# Stepwise changes to a minibinder for a TubC docking domain

The target was the TubC N-terminal docking domain-containing protein from Thermoactinomyces.

Target sequence: MMTLDLIEKVKEIGGELRVEGNQLKYRLPSGSERLVELIREKKMAIVTALTRPLIKNDEDYMNILRKLYVLARRIEAGEESLLKEYDELERLVLLYQGLI

Starting minibinder: SRAARLALLLAEALISAQFSRHGDRDLELREELRREVREALDGGDDDDARRDAARRVRDRLREHFGPDADREFRFEELLDQ

The predicted pose of the binder on its target:
């Protein structure tokens, strides 16, 4: 089950997901232990999906891919302060691709 | 590494662009190529395996859509189309 499907499933069963500070908080009906395991596995992807604007169209998608390429080159050249932004944008791309 | 992972992200972008541009309805090929990308992303930290998977996807796209399908594997050339 991929991250966006998991978020929708939580809503469908009457659960709640939210981000408080840098912590993911969740409330699920009893008997949802399998979904809790998935939520824990996908924590960073869920936080990204709840706190960052998701990619909406192919134009944004291509612009972000181009930015990732530039960031990767700068990180290789030593700009390690860019790692957090790279990782966040990578998650946005993976969410759009349906691969996490 | 981030470079090997980026190669896979670009391979997935190529799959989507080529099947959309050509209106191709070969859903089995599309899913086979997407599966290769996903398996390589999930397969641990083997950078050579990840790059090899990206190359196989590129080669399959060239075979199916023609030699210009990946346009020299340059990210910016993909965005200019």
């Amino acid at each position: 089950m991929m991250t966006l499907d998991l978020i929708e499933k939580v809503k469908e069963i009457g659960g709640e997901l939210r981000v408080e500070g840098n912590q993911l908080k969740y409330r699920l009906p009893s008997g949802s232990e399998r979904l809790v395991e998935l939520i824990r596995e996908k924590k960073m992807a869920i936080v990204t999906a709840l706190t960052r604007p998701l990619i909406k169209n192919d134009e944004d998608y291509m612009n972000i891919l181009r930015k990732l390429y530039v960031l990767a080159r700068r990180i290789e050249a030593g700009e390690e302060s860019l790692l957090k932004e790279y990782d966040e944008l990578e998650r946005l791309v993976l969410l759009y691709q349906g691969l996490i | 590494s981030r470079a090997a992972r980026l190669a896979l992200l670009l391979a997935e972008a190529l799959i989507s662009a080529q099947f959309s541009r050509h209106g191709d309805r070969d859903l089995e090929l599309r899913e086979e190529l997407r599966r290769e990308v996903r398996e390589a992303l999930d397969g641990g930290d083997d950078d050579d395996a990840r790059r090899d998977a990206a190359r196989r996807v590129r080669d399959r796209l060239r075979e199916h859509f023609g030699p210009d399908a990946d346009r020299e594997f340059r990210f910016e050339e993909l965005l200019d189309q």

All structures, and every verdict on whether a change strengthened, weakened or maintained binding, were computed rather than measured.

## Step 1: F75L/L79Y

Binder loop residues F75 and L79 had no lasting contact with the target. Replacing them was disfavored by the calculation. Neither new side chain engaged the target, so the contacts did not explain the loss. As after any step that failed to beat it, the working design, here the starting sequence, stayed in place.

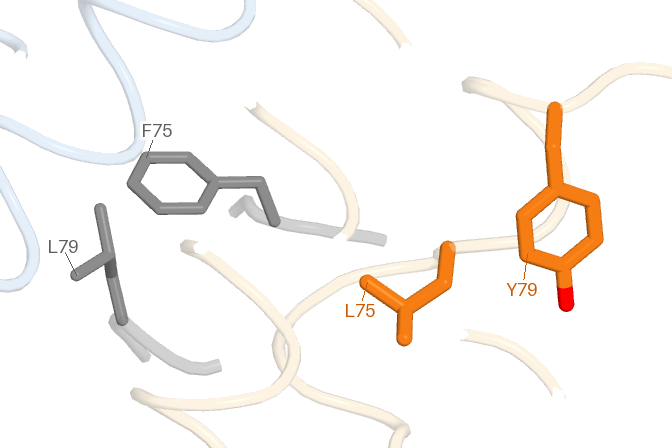
F75L/L79Y, with old side chains gray, new ones orange, and no target residue (blue in these close-ups) near enough to draw. Only one of the repeated predictions is pictured each time, with dashes for its possible hydrogen bonds; the text goes by what most predictions agree on, which may be fewer bonds.

## Step 2: L9R/A13G/A69V

In the binder's first helix, L9 lay against target E90, V93 and L94 and made a backbone hydrogen bond with Q97, while A13 rested on target Y61. Binder loop residue A69 was unengaged. The calculation showed no real preference. R9 hydrogen-bonded to target Q97, G13 only grazed the surface, and V69 stayed free. The pose shifted, and new links, including a salt bridge from binder E72 to target R66, may have offset the lost packing.

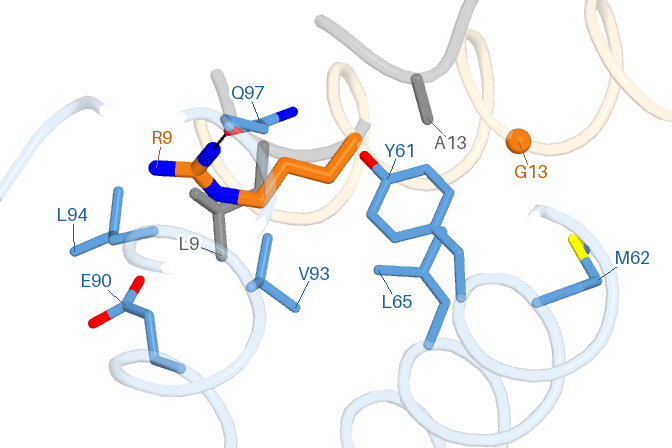
L9R and A13G near target Y61, E90, V93, L94 and Q97.

## Step 3: L10I/L41R

Binder L10 leaned on target L65, and L41, in the second helix, on target L99. The pair came out about even. I10 hardly reached L65, while R41 still lay against L99. Binder L9 lost much of its hold, perhaps balanced by binder F73 settling onto target R66 and Y69.

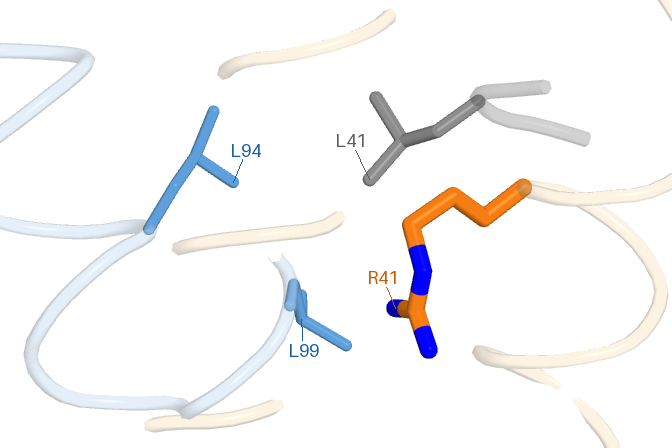
L41R beside target L94 and L99.

## Step 4: A11F/V37L

Binder A11, in the first helix, made no regular target contact, and V37, in the second, just brushed target L99. The calculation strongly disfavored enlarging them. No reliable pose emerged, possibly because the extra bulk disturbed the binder's own helix packing.

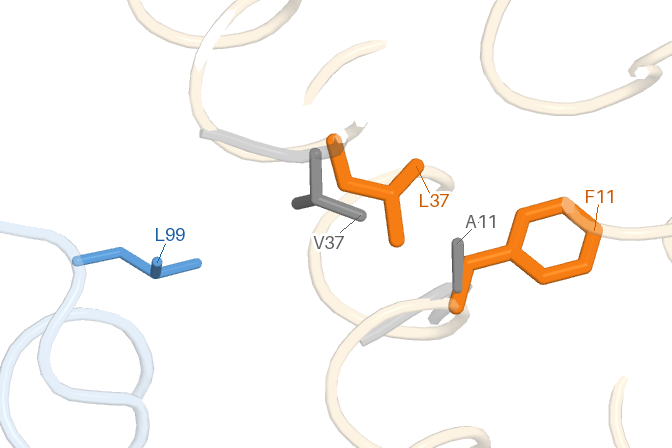
A11F and V37L near target L99, overlaid on the earlier pose.

## Step 5: L9H/R38S

This step replaced binder L9, seated on target E90, V93 and L94, and R38, which lay against target M2 and L99. It was heavily disfavored, and the binder could not be placed with confidence. Histidine may have fitted the largely nonpolar patch poorly, or serine may have been too short to replace arginine.

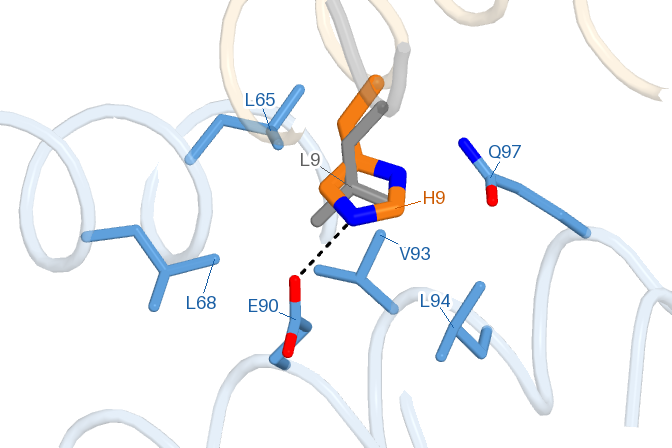
L9H among target L65, L68, E90, V93, L94 and Q97.

## Step 6: R5N/V37L/R38F

Binder R5 formed a salt bridge with target E90, while V37 and R38 sat by target L99. Changing all three was strongly disfavored by the calculation. The pose became uncertain. Asparagine could not supply R5's charge, but V37L and the loss of R38 had also featured in earlier setbacks, leaving the cause open.

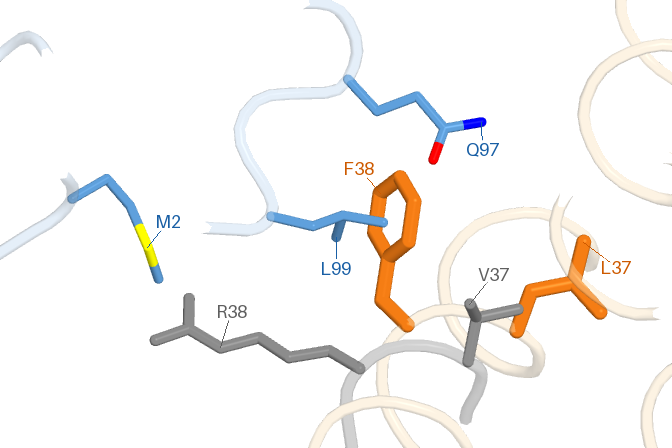
V37L and R38F near target M2, Q97 and L99.

## Step 7: S16D/S20R

Serines 16 and 20, farther along the binder's first helix, had no stable partners on the target. The calculation favored this pair, and it entered the working design. D16 hydrogen-bonded to target Y61, and R20 formed a salt bridge with target D58. Extending the interface with complementary polar groups apparently outweighed binder L9 slipping off target E90.

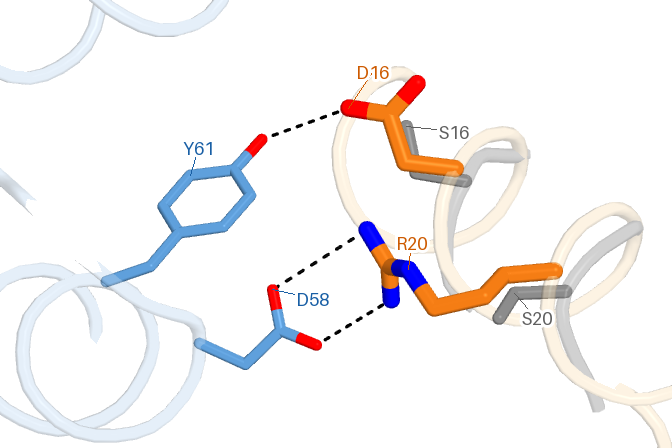
S16D and S20R facing target D58 and Y61.

## Step 8: R5L/L9V

Binder R5 paired with target E90, and L9 covered target V93 and L94. The double change was sharply disfavored. It yielded no dependable pose, plausibly because it removed a salt bridge and shortened a neighboring hydrophobic anchor at once.

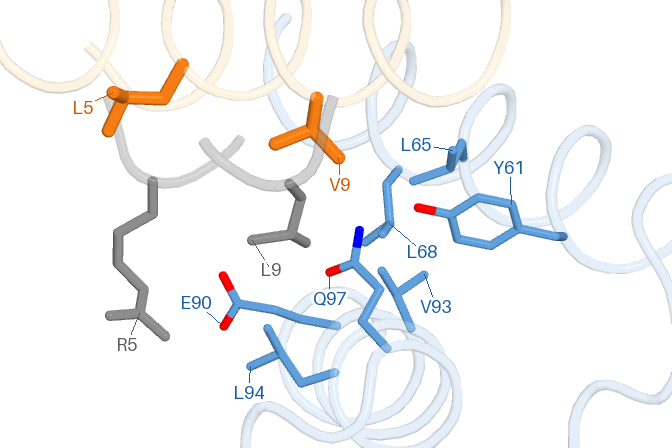
R5L and L9V near target E90, V93, L94 and Q97.

## Step 9: R20S/L27P

Binder R20 held the salt bridge to target D58, whereas L27, in the second helix, was free of the target. The calculation was essentially indifferent, so R20 stayed. Neither replacement engaged the target, though binder R38 picked up target M2. The bridge therefore looked dispensable, hinting that D16 mattered more in step 7.

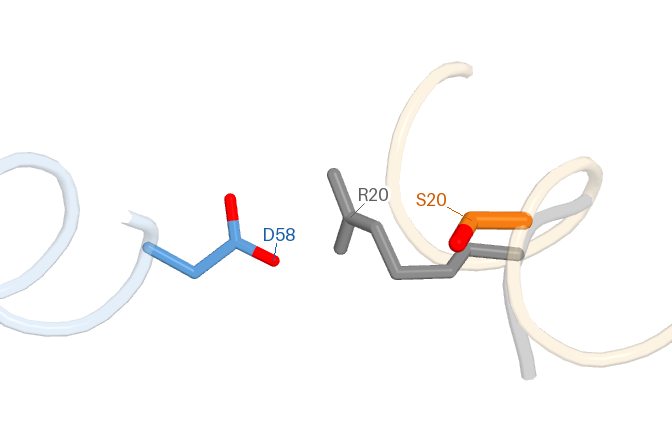
R20S opposite target D58.

## Step 10: R34I/E77K

From the second helix, binder R34 hydrogen-bonded to the backbone of target Q97; from the loop, E77 did so to target Y69. The calculation disfavored this step by a wide margin. Both bonds vanished, the pose shifted, and binder R2 lost its links to target L83, Y86 and D87. Isoleucine cannot hydrogen-bond through its side chain, which may have released an anchor, though E77K could share responsibility.

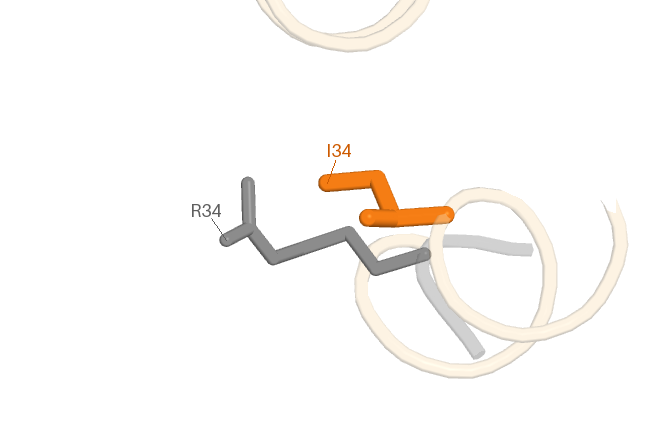
R34I with the old binder overlaid on the new pose and no target residue close enough to draw.

## Step 11: E12D/E77N

Binder E12 lay along target Q97 and L99, and E77 bonded to target Y69. These modest substitutions were strongly disfavored. N77 kept the Y69 bond, but D12 only skimmed target Y61 and Q97, and binder D16 lost its bond to Y61. This suggested that position 12 needed the longer side chain.

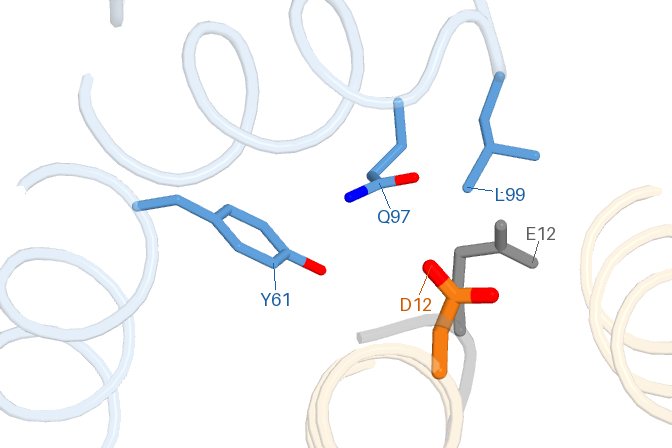
E12D near target Y61, Q97 and L99.

## Step 12: R2Q/L6E

At the start of the first helix, binder R2 contacted target L83 and Y86 and formed a salt bridge with D87, while L6 nestled against target L68 and Y69. The calculation heavily disfavored the pair. No trustworthy pose remained. Putting a carboxylate on a hydrophobic patch was probably costly, as losing R2's charge may have been.

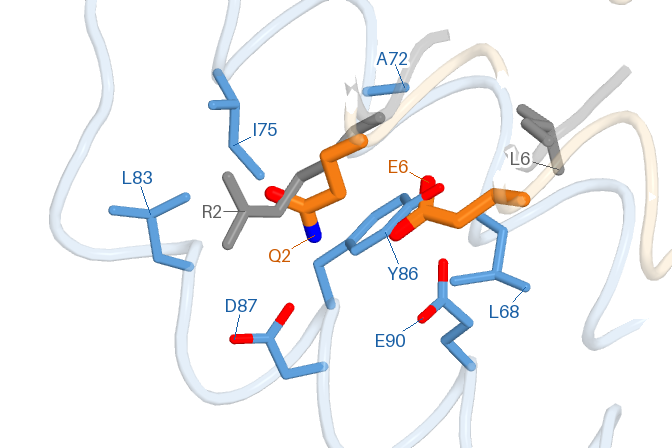
R2Q and L6E near target L68, L83, Y86 and D87, overlaid on the earlier pose.

## Step 13: R5K/L6R

Here the binder gave up R5, the partner of target E90, and L6, which sat on target L68 and Y69. This too was strongly disfavored, with no convincing pose. Since lysine preserved the charge at position 5, the likelier cause was a charged group replacing L6.

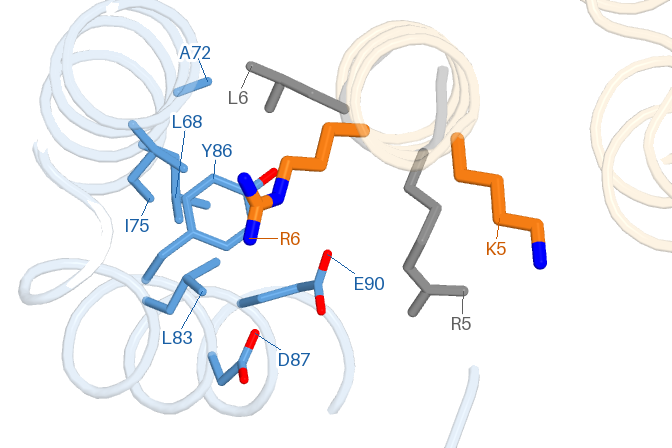
R5K and L6R near target L68, A72, Y86 and E90.

## Step 14: L6A/L79F/D80R

Binder L6, on target L68 and Y69, was trimmed, and the unengaged loop residues L79 and D80 were replaced. The result was greatly disfavored by the calculation. A6 kept Y69 but lost L68, and F79 and R80 found no partners. The pose shifted, breaking binder R2's bridge to target D87. Alanine was probably too small to fill leucine's place.

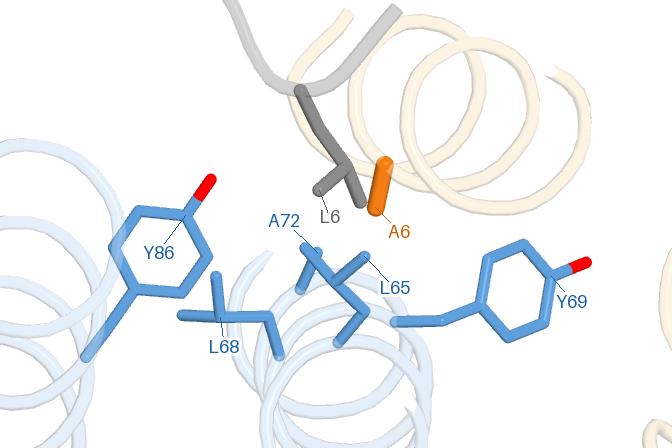
L6A beside target L65, L68, Y69, A72 and Y86.

## Step 15: R5E/L9I

Binder R5, paired with target E90, had its charge reversed, and L9, on target V93 and L94, became its isomer. The calculation strongly disfavored the combination. The binder adopted a different pose, with E5 unengaged and I9 against target L65. Repulsion from E90 was a plausible cause, although isoleucine's branching may have contributed.

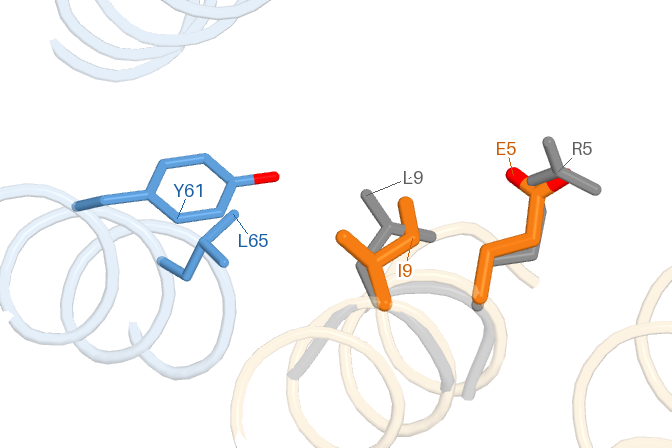
R5E and L9I near target Y61 and L65, with the old binder overlaid on the new pose.

## Step 16: E12Q/A17V/D80R

Binder E12 rested on target Q97 and L99, while A17 in the first helix and D80 in the loop lacked regular contacts. The trio was favored by the calculation and joined the working design. Q12 kept both contacts, V17 grazed target D58, and R80 remained free. Binder D16 now lay against target Y61, L9 regained target E90, and R2 traded target L83 for A72 and lost its hydrogen bond with Y86. Shedding negative charge near an acidic surface may have helped, but no change was tested alone.

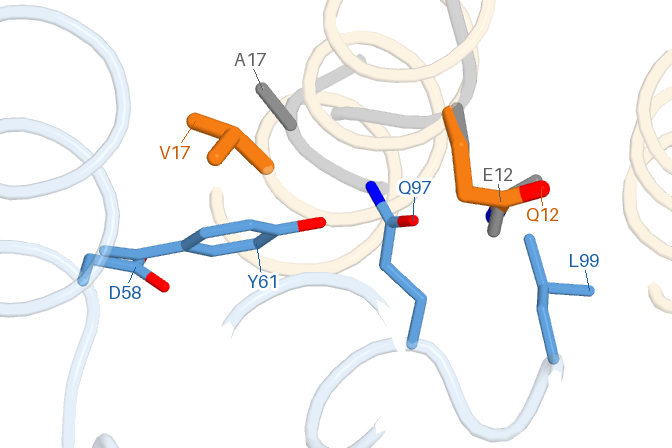
E12Q and A17V near target D58, Y61, Q97 and L99.

## Step 17: A13Y/R20H

Binder A13 sat against target Y61, and R20 paired with target D58. Their replacement was markedly disfavored. Y13 spread over target D58, Y61 and M62, but H20 disengaged and binder D16 lost its hold on Y61. Because removing R20 had been tolerated in step 9, crowding by the tyrosine seemed the better explanation.

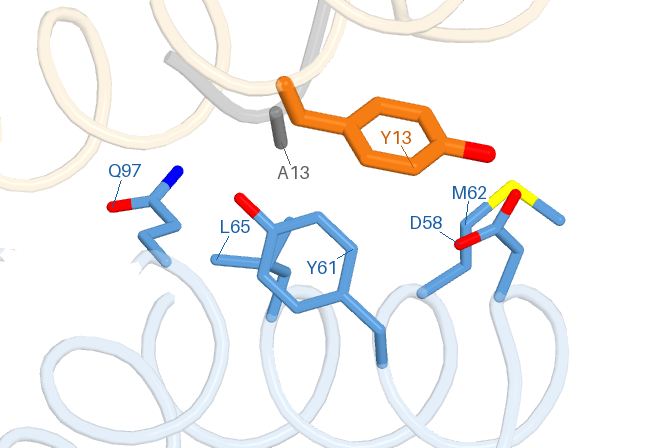
A13Y against target D58, Y61, M62 and L65.

## Step 18: L10I/E77R

Binder L10 touched target L65, while E77 lay against target Y69, hydrogen-bonded to it and formed a salt bridge with target R73. The calculation favored the step, and both changes were kept. I10 scarcely met L65. R77 retained the Y69 bond and bridged to target E76, despite resting against the like-charged R73. Binder E72 made a backbone hydrogen bond with target R66, and binder F73 settled on target L65 and R66. A better-seated loop probably helped, though F73 had also gained contacts alongside L10I in step 3, so arginine could not take sole credit.

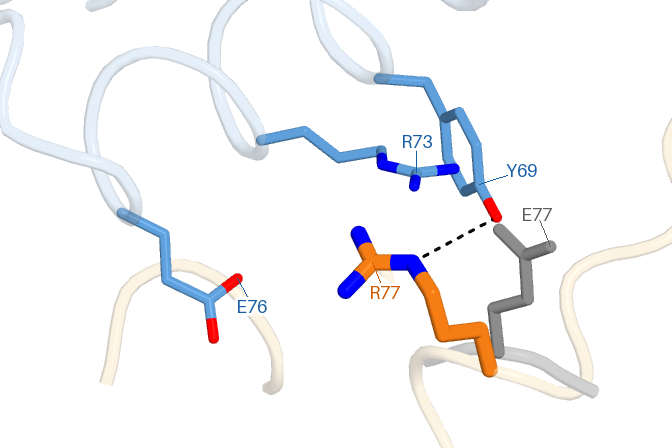
E77R among target Y69, R73 and E76.

## What the predictions favor against this target

The best design carried L10I/E12Q/S16D/A17V/S20R/E77R/D80R. The calculation favored it greatly over the start and modelled its interface with confidence.

Final minibinder: SRAARLALLIAQALIDVQFRRHGDRDLELREELRREVREALDGGDDDDARRDAARRVRDRLREHFGPDADREFRFERLLRQ

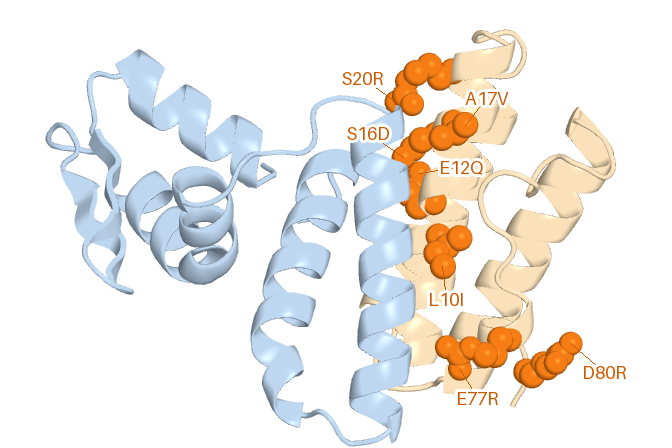
The final complex, with the target pale blue, the binder pale orange and the changed side chains as orange spheres.

The predictions favored a first helix with leucines at binder positions 6 and 9, covering target L68/Y69 and V93/L94 respectively. Around them, they favored arginine at 5 for target E90, a long side chain such as glutamine at 12 for target Q97, a small residue at 13, and aspartate at 16 for target Y61. Binder R2 lay against target A72, I75 and Y86, while R20's bridge to target D58 appeared optional.

Further support came from binder R34 and R38 at target Q97 and L99, and from the loop, where binder F73 and L78 lay on target Y69 and R77 reached target E76.

Because changes always came in groups, these preferences remained inferences. The predictions argued against charging or shrinking binder position 6, replacing R5 or R34, shortening position 12, and adding bulk at 13, even when that bulk touched more of the target.